Mutating an antibody against a helix-turn-helix domain-containing protein

The target is a helix-turn-helix domain-containing protein: MSGSKGSLGEVRFLTVAEVAAIMRVSKMTVYRMVHSGTLPAIRVGRSYRVPERAVHDYLREAFVEAG

The starting antibody Fv, with its heavy and light chains each numbered sequentially: VH: QVQLPESGPRLVKPSETLSLTCSVSGESISTSPPDWTWIRQHPGKGLEWIGNIQTNGNTDYSPSLKTRLTISIDTSKNQFYLRLNSATAADTAVYYCARDIIDDSDPDEIYEAIGVWGQGTTVTVSS VL: DIVMTQSPLSLPVTPGEPASISCRSSQSLVDSNGYNLLDWYLQKPGQSPQLLIYLVSKRASGVPDRFSGSGSGTYFTLKISRVEAEDVGVYYCMQDYSISPTFGQGTKVEIK

The predicted pose of the binder on its target:
Amino acid sequence: MSGSKGSLGEVRFLTVAEVAAIMRVSKMTVYRMVHSGTLPAIRVGRSYRVPERAVHDYLREAFVEAG
Amino acid sequence: QVQLPESGPRLVKPSETLSLTCSVSGESISTSPPDWTWIRQHPGKGLEWIGNIQTNGNTDYSPSLKTRLTISIDTSKNQFYLRLNSATAADTAVYYCARDIIDDSDPDEIYEAIGVWGQGTTVTVSS
Amino acid sequence: DIVMTQSPLSLPVTPGEPASISCRSSQSLVDSNGYNLLDWYLQKPGQSPQLLIYLVSKRASGVPDRFSGSGSGTYFTLKISRVEAEDVGVYYCMQDYSISPTFGQGTKVEIK
Repeated sequence: MSGSKGSLGEVRFLTVAEVAAIMRVSKMTVYRMVHSGTLPAIRVGRSYRVPERAVHDYLREAFVEAG
Repeated sequence: QVQLPESGPRLVKPSETLSLTCSVSGESISTSPPDWTWIRQHPGKGLEWIGNIQTNGNTDYSPSLKTRLTISIDTSKNQFYLRLNSATAADTAVYYCARDIIDDSDPDEIYEAIGVWGQGTTVTVSS
Repeated sequence: DIVMTQSPLSLPVTPGEPASISCRSSQSLVDSNGYNLLDWYLQKPGQSPQLLIYLVSKRASGVPDRFSGSGSGTYFTLKISRVEAEDVGVYYCMQDYSISPTFGQGTKVEIK
């Protein structure tokens, strides 16, 4: 059984660059989304980290609106 | 050429609220990604960071001022504001507003620095 | 708060000669990406502060190449290879590592 044992209680955080790659946009676009409140983020020092689930939720909503 | 004139009363009585406005010209703060910052400089002393605000309304405040401090933004007026309650003589300073510059040359991160400063306005807290 | 300590506090200089200012932080300024979040500002007489160098060694727009920065961790240096009369003023280091940035006390550079 290869269930995702850590994933249900695990929150994965992404860097700005990782979000940009997933969304296929520039780092600056992701940065603007964080600063506008379009994507939630936390700070680790001066760096932004975005919950992976928030990125997937955003893409899901964008797909539903288009489709 | 972004400009950041500070304005507000130059004389504030003790216990009253110190209120300042930064009027941003040369760009729109609603579409700009950088942080907007207040810094002050006490007479004959160095610089003290007060706090910042992002377009989404998120703020970070100096711990020493946090209980008395409110920074707010009005994108429709292209302005951001400083309110410091319960002023004392220790709040006498030159107050600067400022805008970050952005460096996106790193492959993983975006960095900011306080790159554009207003001319400063002197506020005196005195009877 | 991260305490930033500059040395010297007063630096009389002769034009054409090098100058050096040091800055120490009470804790490491290295972020998770390996950058040191240390900036330098210059406040010329009667003017607002201006950004001189950020991320230890990157010159801000319009800053002459006679200004250079170096260092890592808790110890940083600003160097002026050949001081000019226009370089007088107060130099501040600033950590931008924590959410609440803090400045050094300043180093007053003046022509002797």

All structures and outcomes here come from computed predictions, not from measurements.

What happens when heavy Asp104Arg, heavy Asp108Ala and light Tyr97Gly enter the starting design together? Predicted binding is reduced, and the model cannot place the antibody with confidence. In the parent, heavy Asp104 in CDR-H3 has a backbone hydrogen bond with the target's Lys27. Heavy Asp108 grazes target Thr15, Ala17 and Lys27, and light Tyr97 grazes target Gly45 and Arg46. Trading acids for an arginine and an alanine near a lysine may be costly, but no single mutation can be blamed.

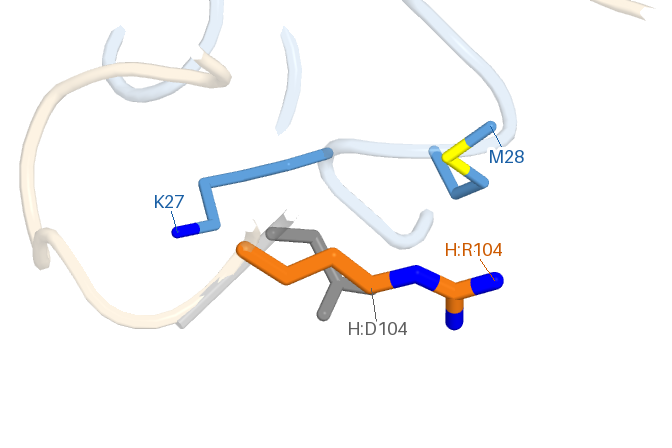
Heavy Asp104Arg beside target Lys27 and Met28, with the old side chain in gray, the new one in orange and target residues in blue. These views use one predicted model apiece and draw its polar contacts as dashes; some don't hold up in repeat predictions, and the text doesn't count them.

How does heavy Ile114Met, in CDR-H3, fare? It underperforms the parent in silico and yields no reliable pose. The isoleucine has no consistent contact with the target, so contacts do not explain this. Its branched side chain may support the loop better than a flexible methionine does.

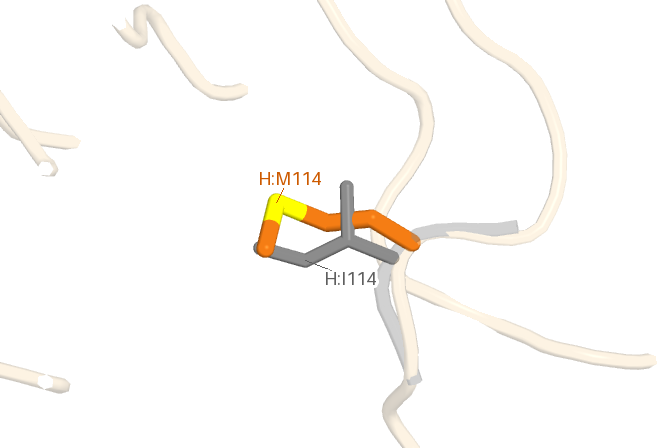
Heavy Ile114Met laid onto the parent's pose, with no target residue near enough to draw.

What does heavy Pro107Leu do in the same loop? The design is less likely to bind, by the model, and its placement is uncertain. The proline only brushes the target's Ala17 and Lys27, which gives little clue to why leucine suits the position less well. The starting design remains the parent.

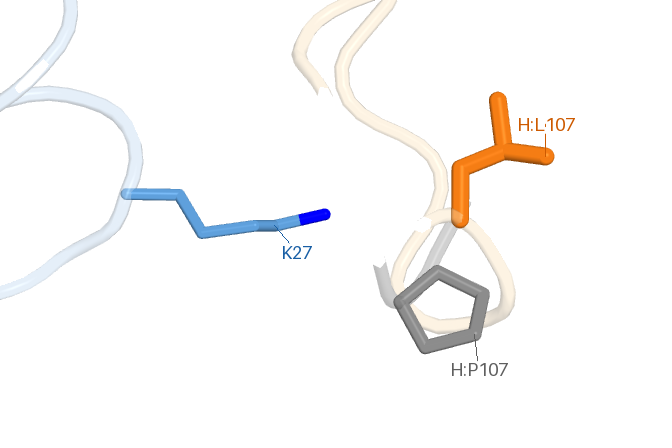
Heavy Pro107Leu with target Lys27.

What about heavy Thr31Ser and Asp35Thr in CDR-H1, together with heavy Gln54Ile in CDR-H2? Predicted binding is improved, and this design becomes the parent. Neither residue at heavy 31 holds a contact. Heavy Asp35 has a salt bridge to the target's Arg43, whereas the threonine just skims target Tyr31, His35 and Tyr48. Heavy Ile54 rests against target His35 as the glutamine does, but lacks its hydrogen bond to target Tyr48.

Elsewhere, heavy Asn56 gains contact with target Gly37 and light Ile99 with target Arg43, while heavy Pro33 leaves target Tyr31 and light Leu37 leaves target Arg46. A better nonpolar fit around the histidine may outweigh the lost polar bonds, though the credit belongs to the three mutations as a set.

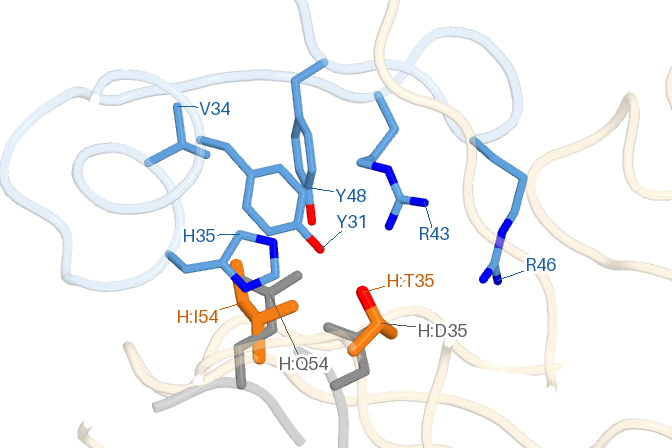
Heavy Gln54Ile and Asp35Thr with target Tyr31, Val34, His35, Arg43, Arg46 and Tyr48.

How does the parent respond to heavy Asp100Tyr with light Asp96Glu and Ile99Pro? The combination is computed to be unfavorable. Heavy 100 makes no lasting contact either way. In CDR-L3, light Glu96 keeps the aspartate's packing and salt bridge with the target's Arg46, while light Pro99 keeps the isoleucine's contact with target Gly45 but loses target Arg43. Heavy Pro33 gains target Tyr31 and Arg32, and heavy Glu112 gains a salt bridge to target Arg43. Added contacts thus do not guarantee a better prediction, and the cause of the decline is not isolated.

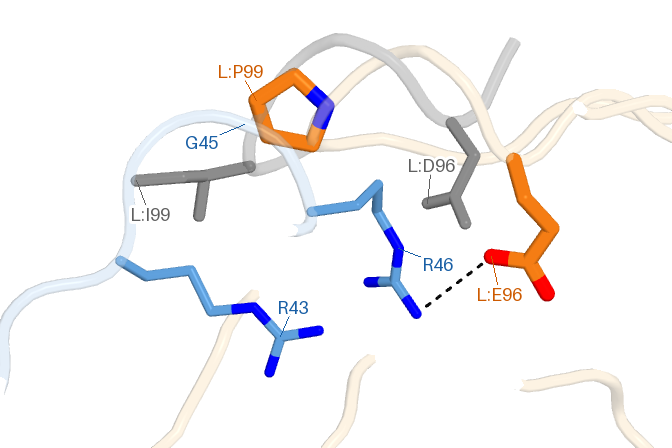
Light Ile99Pro and Asp96Glu with target Arg43, Gly45 and Arg46.

Does light Ser100His, in CDR-L3, make a difference? Predicted binding is essentially unchanged, so the parent stays. Neither side chain engages the target, which may be why the larger ring is tolerated. Heavy Pro33 picks up target Arg32 as light Ile99 lets go of target Arg43.

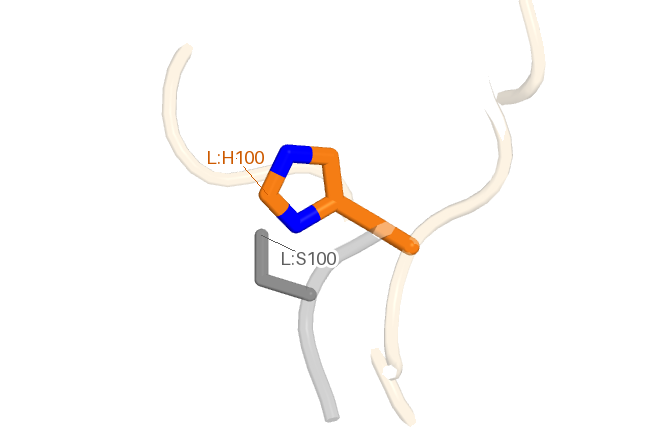
Light Ser100His, with no target residue near enough to draw.

What follows from heavy Pro107Thr? Predicted binding is much weaker, and no dependable pose emerges. The proline's glancing contacts with the target's Ala17 and Lys27 cannot account for so large a drop. An effect on the shape of CDR-H3 is possible, but unproven.

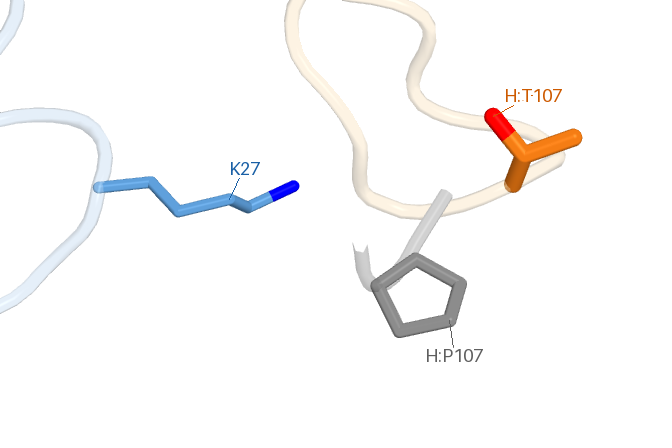
Heavy Pro107Thr laid onto the parent's pose, with target Lys27.

What if heavy Thr35Ser, heavy Pro107Asp and light Tyr97Arg are combined? The design is far less likely to bind, by the model, which finds no trustworthy placement. All three original residues touch the target lightly: heavy Thr35 at Tyr31, His35 and Tyr48, heavy Pro107 at Ala17 and Lys27, and light Tyr97 at Gly45 and Arg46. A new arginine near the target's Arg46 could be repelled, but this design cannot separate that from the other changes.

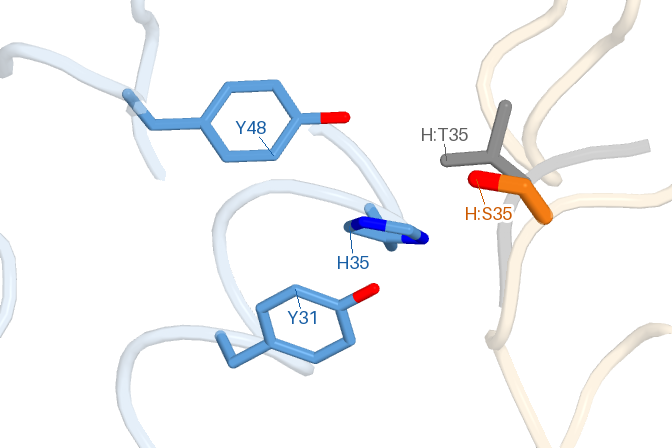
Heavy Thr35Ser with target Tyr31, His35 and Tyr48.

And heavy Pro107Asp by itself? It performs about as well as the parent in silico and is not kept. The aspartate brushes the target's Ala17 and Lys27 just as proline does, and heavy Pro33 gains target Arg32. Proline is therefore not indispensable. Perhaps a negative charge near the lysine offers compensation that leucine and threonine cannot, although no salt bridge appears. The preceding drop seems to need heavy Thr35Ser, light Tyr97Arg or both, possibly in concert with this mutation.

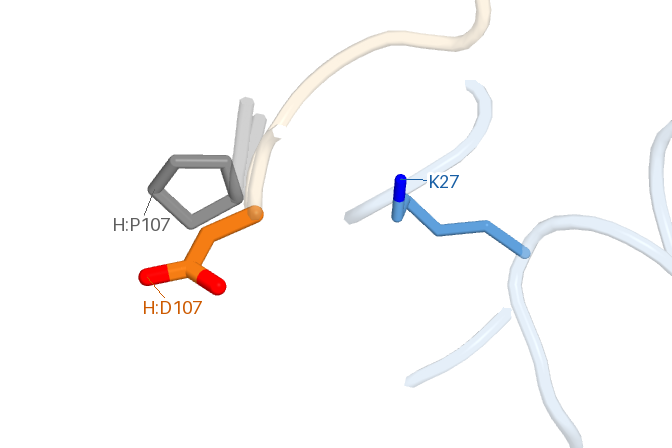
Heavy Pro107Asp with target Lys27.

What is the effect of heavy Glu109Ile in CDR-H3? Predicted binding stays about level, and the parent is retained. Isoleucine gives up the glutamate's hydrogen bond to the target's Ser47 and its salt bridge to target Arg49, but the backbone hydrogen bond with target Lys27 survives. Heavy Asn56 also loses target Gly37. The glutamate's side-chain bonds seem to add little, as is common where water competes for charged groups.

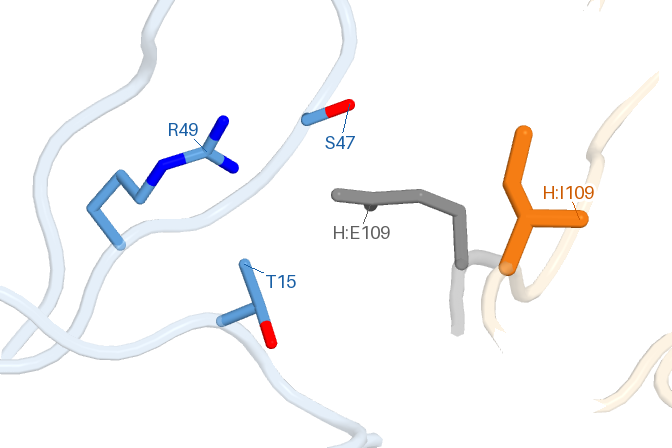
Heavy Glu109Ile with target Thr15, Ser47 and Arg49.

How does heavy Ile102Lys, also in CDR-H3, compare? Predicted binding is weaker. Both residues lie against the target's Met28 and Tyr31, while heavy Pro33 gains target Arg32 and heavy Asn56 loses target Gly37. Since the local partners are the same, chemistry is the likelier explanation: lysine brings a positive charge to a largely nonpolar patch on a helix that already carries Lys27 and Arg32.

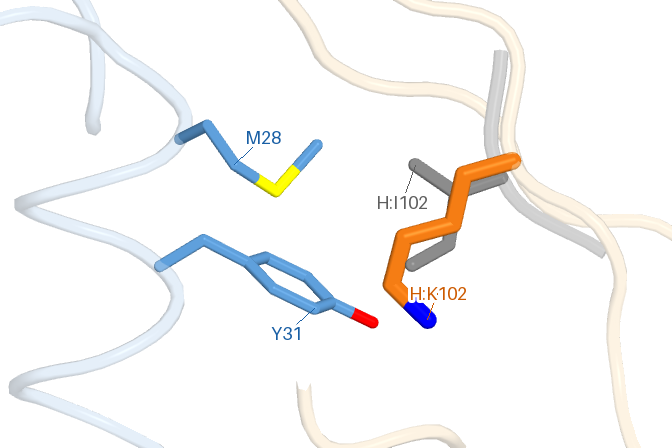
Heavy Ile102Lys with target Met28 and Tyr31.

What comes of heavy Pro34Tyr in CDR-H1? The mutation is computed to be favorable and is carried forward. The proline only skirts the target's Tyr31 and His35, whereas the tyrosine residue forms a backbone hydrogen bond with target His35. Neighboring heavy Pro33 also reaches target Arg32. Releasing proline's constraint on the backbone may let the loop settle better against this helix.

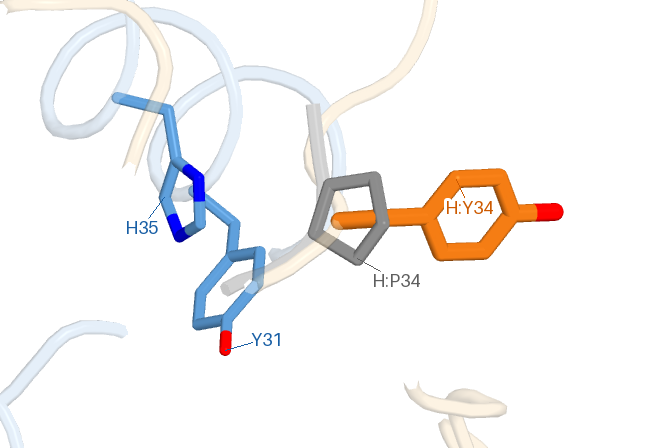
Heavy Pro34Tyr with target Tyr31 and His35.

What does heavy Asp100Thr do at the base of CDR-H3? It outperforms the parent in silico and takes its place. Neither residue holds a contact with the target, and the hydrogen bond from heavy Tyr34 to target His35 disappears, so contacts do not explain the gain. A small, uncharged side chain may suit the loop's base better. The earlier tyrosine here came with other mutations and offers no clean comparison.

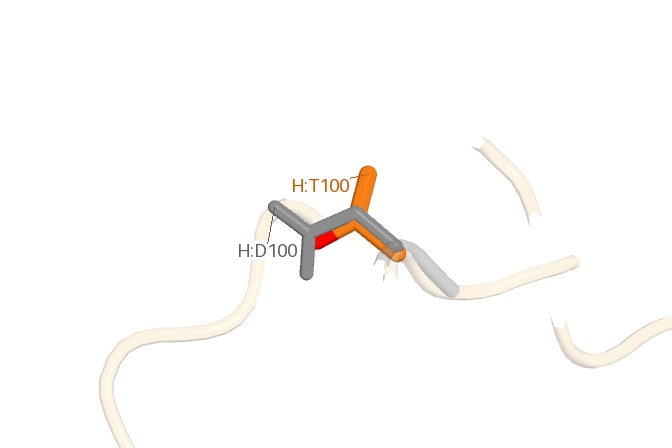
Heavy Asp100Thr, with no target residue near enough to draw.

Where does heavy Ile110Leu, in CDR-H3, lead? Predicted binding is reduced. Isoleucine nestles against the target's Lys27, Met28 and Tyr31, but leucine misses Met28. Heavy Pro33 loses its packing with target Tyr31 and His35, and heavy Thr55 loses its hydrogen bond to the target His35 backbone. Heavy Tyr34 regains its hydrogen bond and heavy Ile102 gains contact with target Tyr31, evidently without making up the difference. The two side chains are isomers, so the position of the branch probably matters.

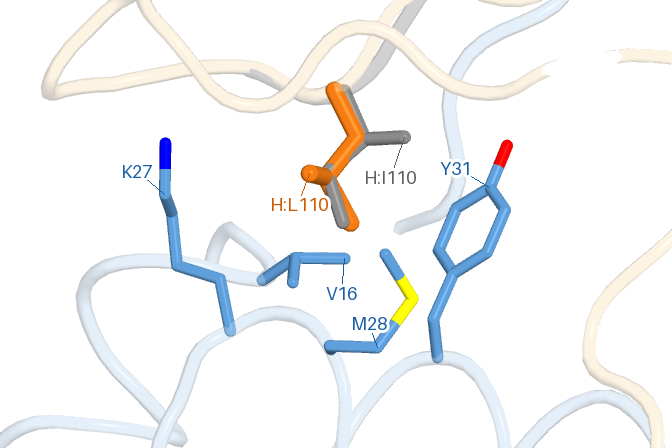
Heavy Ile110Leu with target Val16, Lys27, Met28 and Tyr31.

What happens with heavy Ile54Thr in CDR-H2? The design is less likely to bind, by the model. Threonine still meets the target's His35, but it is smaller and more polar than isoleucine and probably covers the ring less well. This supports a preference for nonpolar bulk here, without showing that heavy Gln54Ile alone produced the earlier gain.

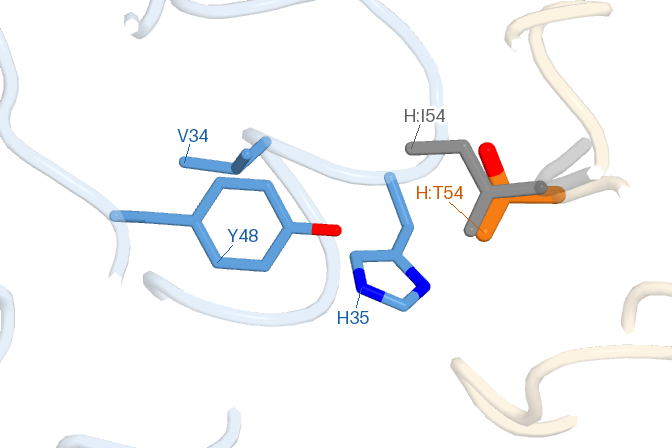
Heavy Ile54Thr with target Val34, His35 and Tyr48.

The best design overall carries heavy Thr31Ser, Pro34Tyr, Asp35Thr, Gln54Ile and Asp100Thr, with the light chain unaltered. Its predicted binding is far stronger than that of the starting design, and its modelled interface is moderately confident.

Its sequences are: VH: QVQLPESGPRLVKPSETLSLTCSVSGESISSSPYTWTWIRQHPGKGLEWIGNIITNGNTDYSPSLKTRLTISIDTSKNQFYLRLNSATAADTAVYYCARTIIDDSDPDEIYEAIGVWGQGTTVTVSS VL: DIVMTQSPLSLPVTPGEPASISCRSSQSLVDSNGYNLLDWYLQKPGQSPQLLIYLVSKRASGVPDRFSGSGSGTYFTLKISRVEAEDVGVYYCMQDYSISPTFGQGTKVEIK

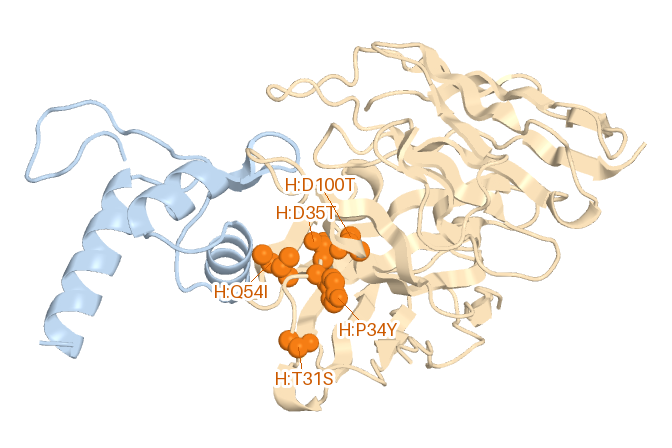
The whole final complex, with the target in pale blue, the antibody in pale orange and side chains that differ from the start as orange spheres.

So what does this target want from a binder? The predictions favor nonpolar cover for the target helix running from Lys27 to His35. Heavy Pro33 and Ile110 lie against target Met28 and Tyr31, heavy Glu112 hydrogen bonds to that tyrosine, and heavy Ile54 covers target His35. Heavy Thr55 and Asn56 bond to the backbone at the helix's end. Isoleucine is preferred to the alternatives tried at heavy 54, 102 and 110, as well as at heavy 114 away from the contact surface. Tyrosine at heavy 34 and threonine at heavy 100 are also favored, apparently for indirect reasons.

Around this patch, the modelled interface pairs acids with the target's basic residues: heavy Asp104 with Lys27, heavy Asp60 with Arg43, light Asp96 with Arg46 and heavy Glu109 with Arg49. None of the first three is tested alone, and the last can be given up at little predicted cost. The predictions argue against lysine at heavy 102, leucine at heavy 110, threonine at heavy 54, methionine at heavy 114, and leucine or threonine at heavy 107. Less certainly, they also discourage placing new arginines near the target's own positive charges.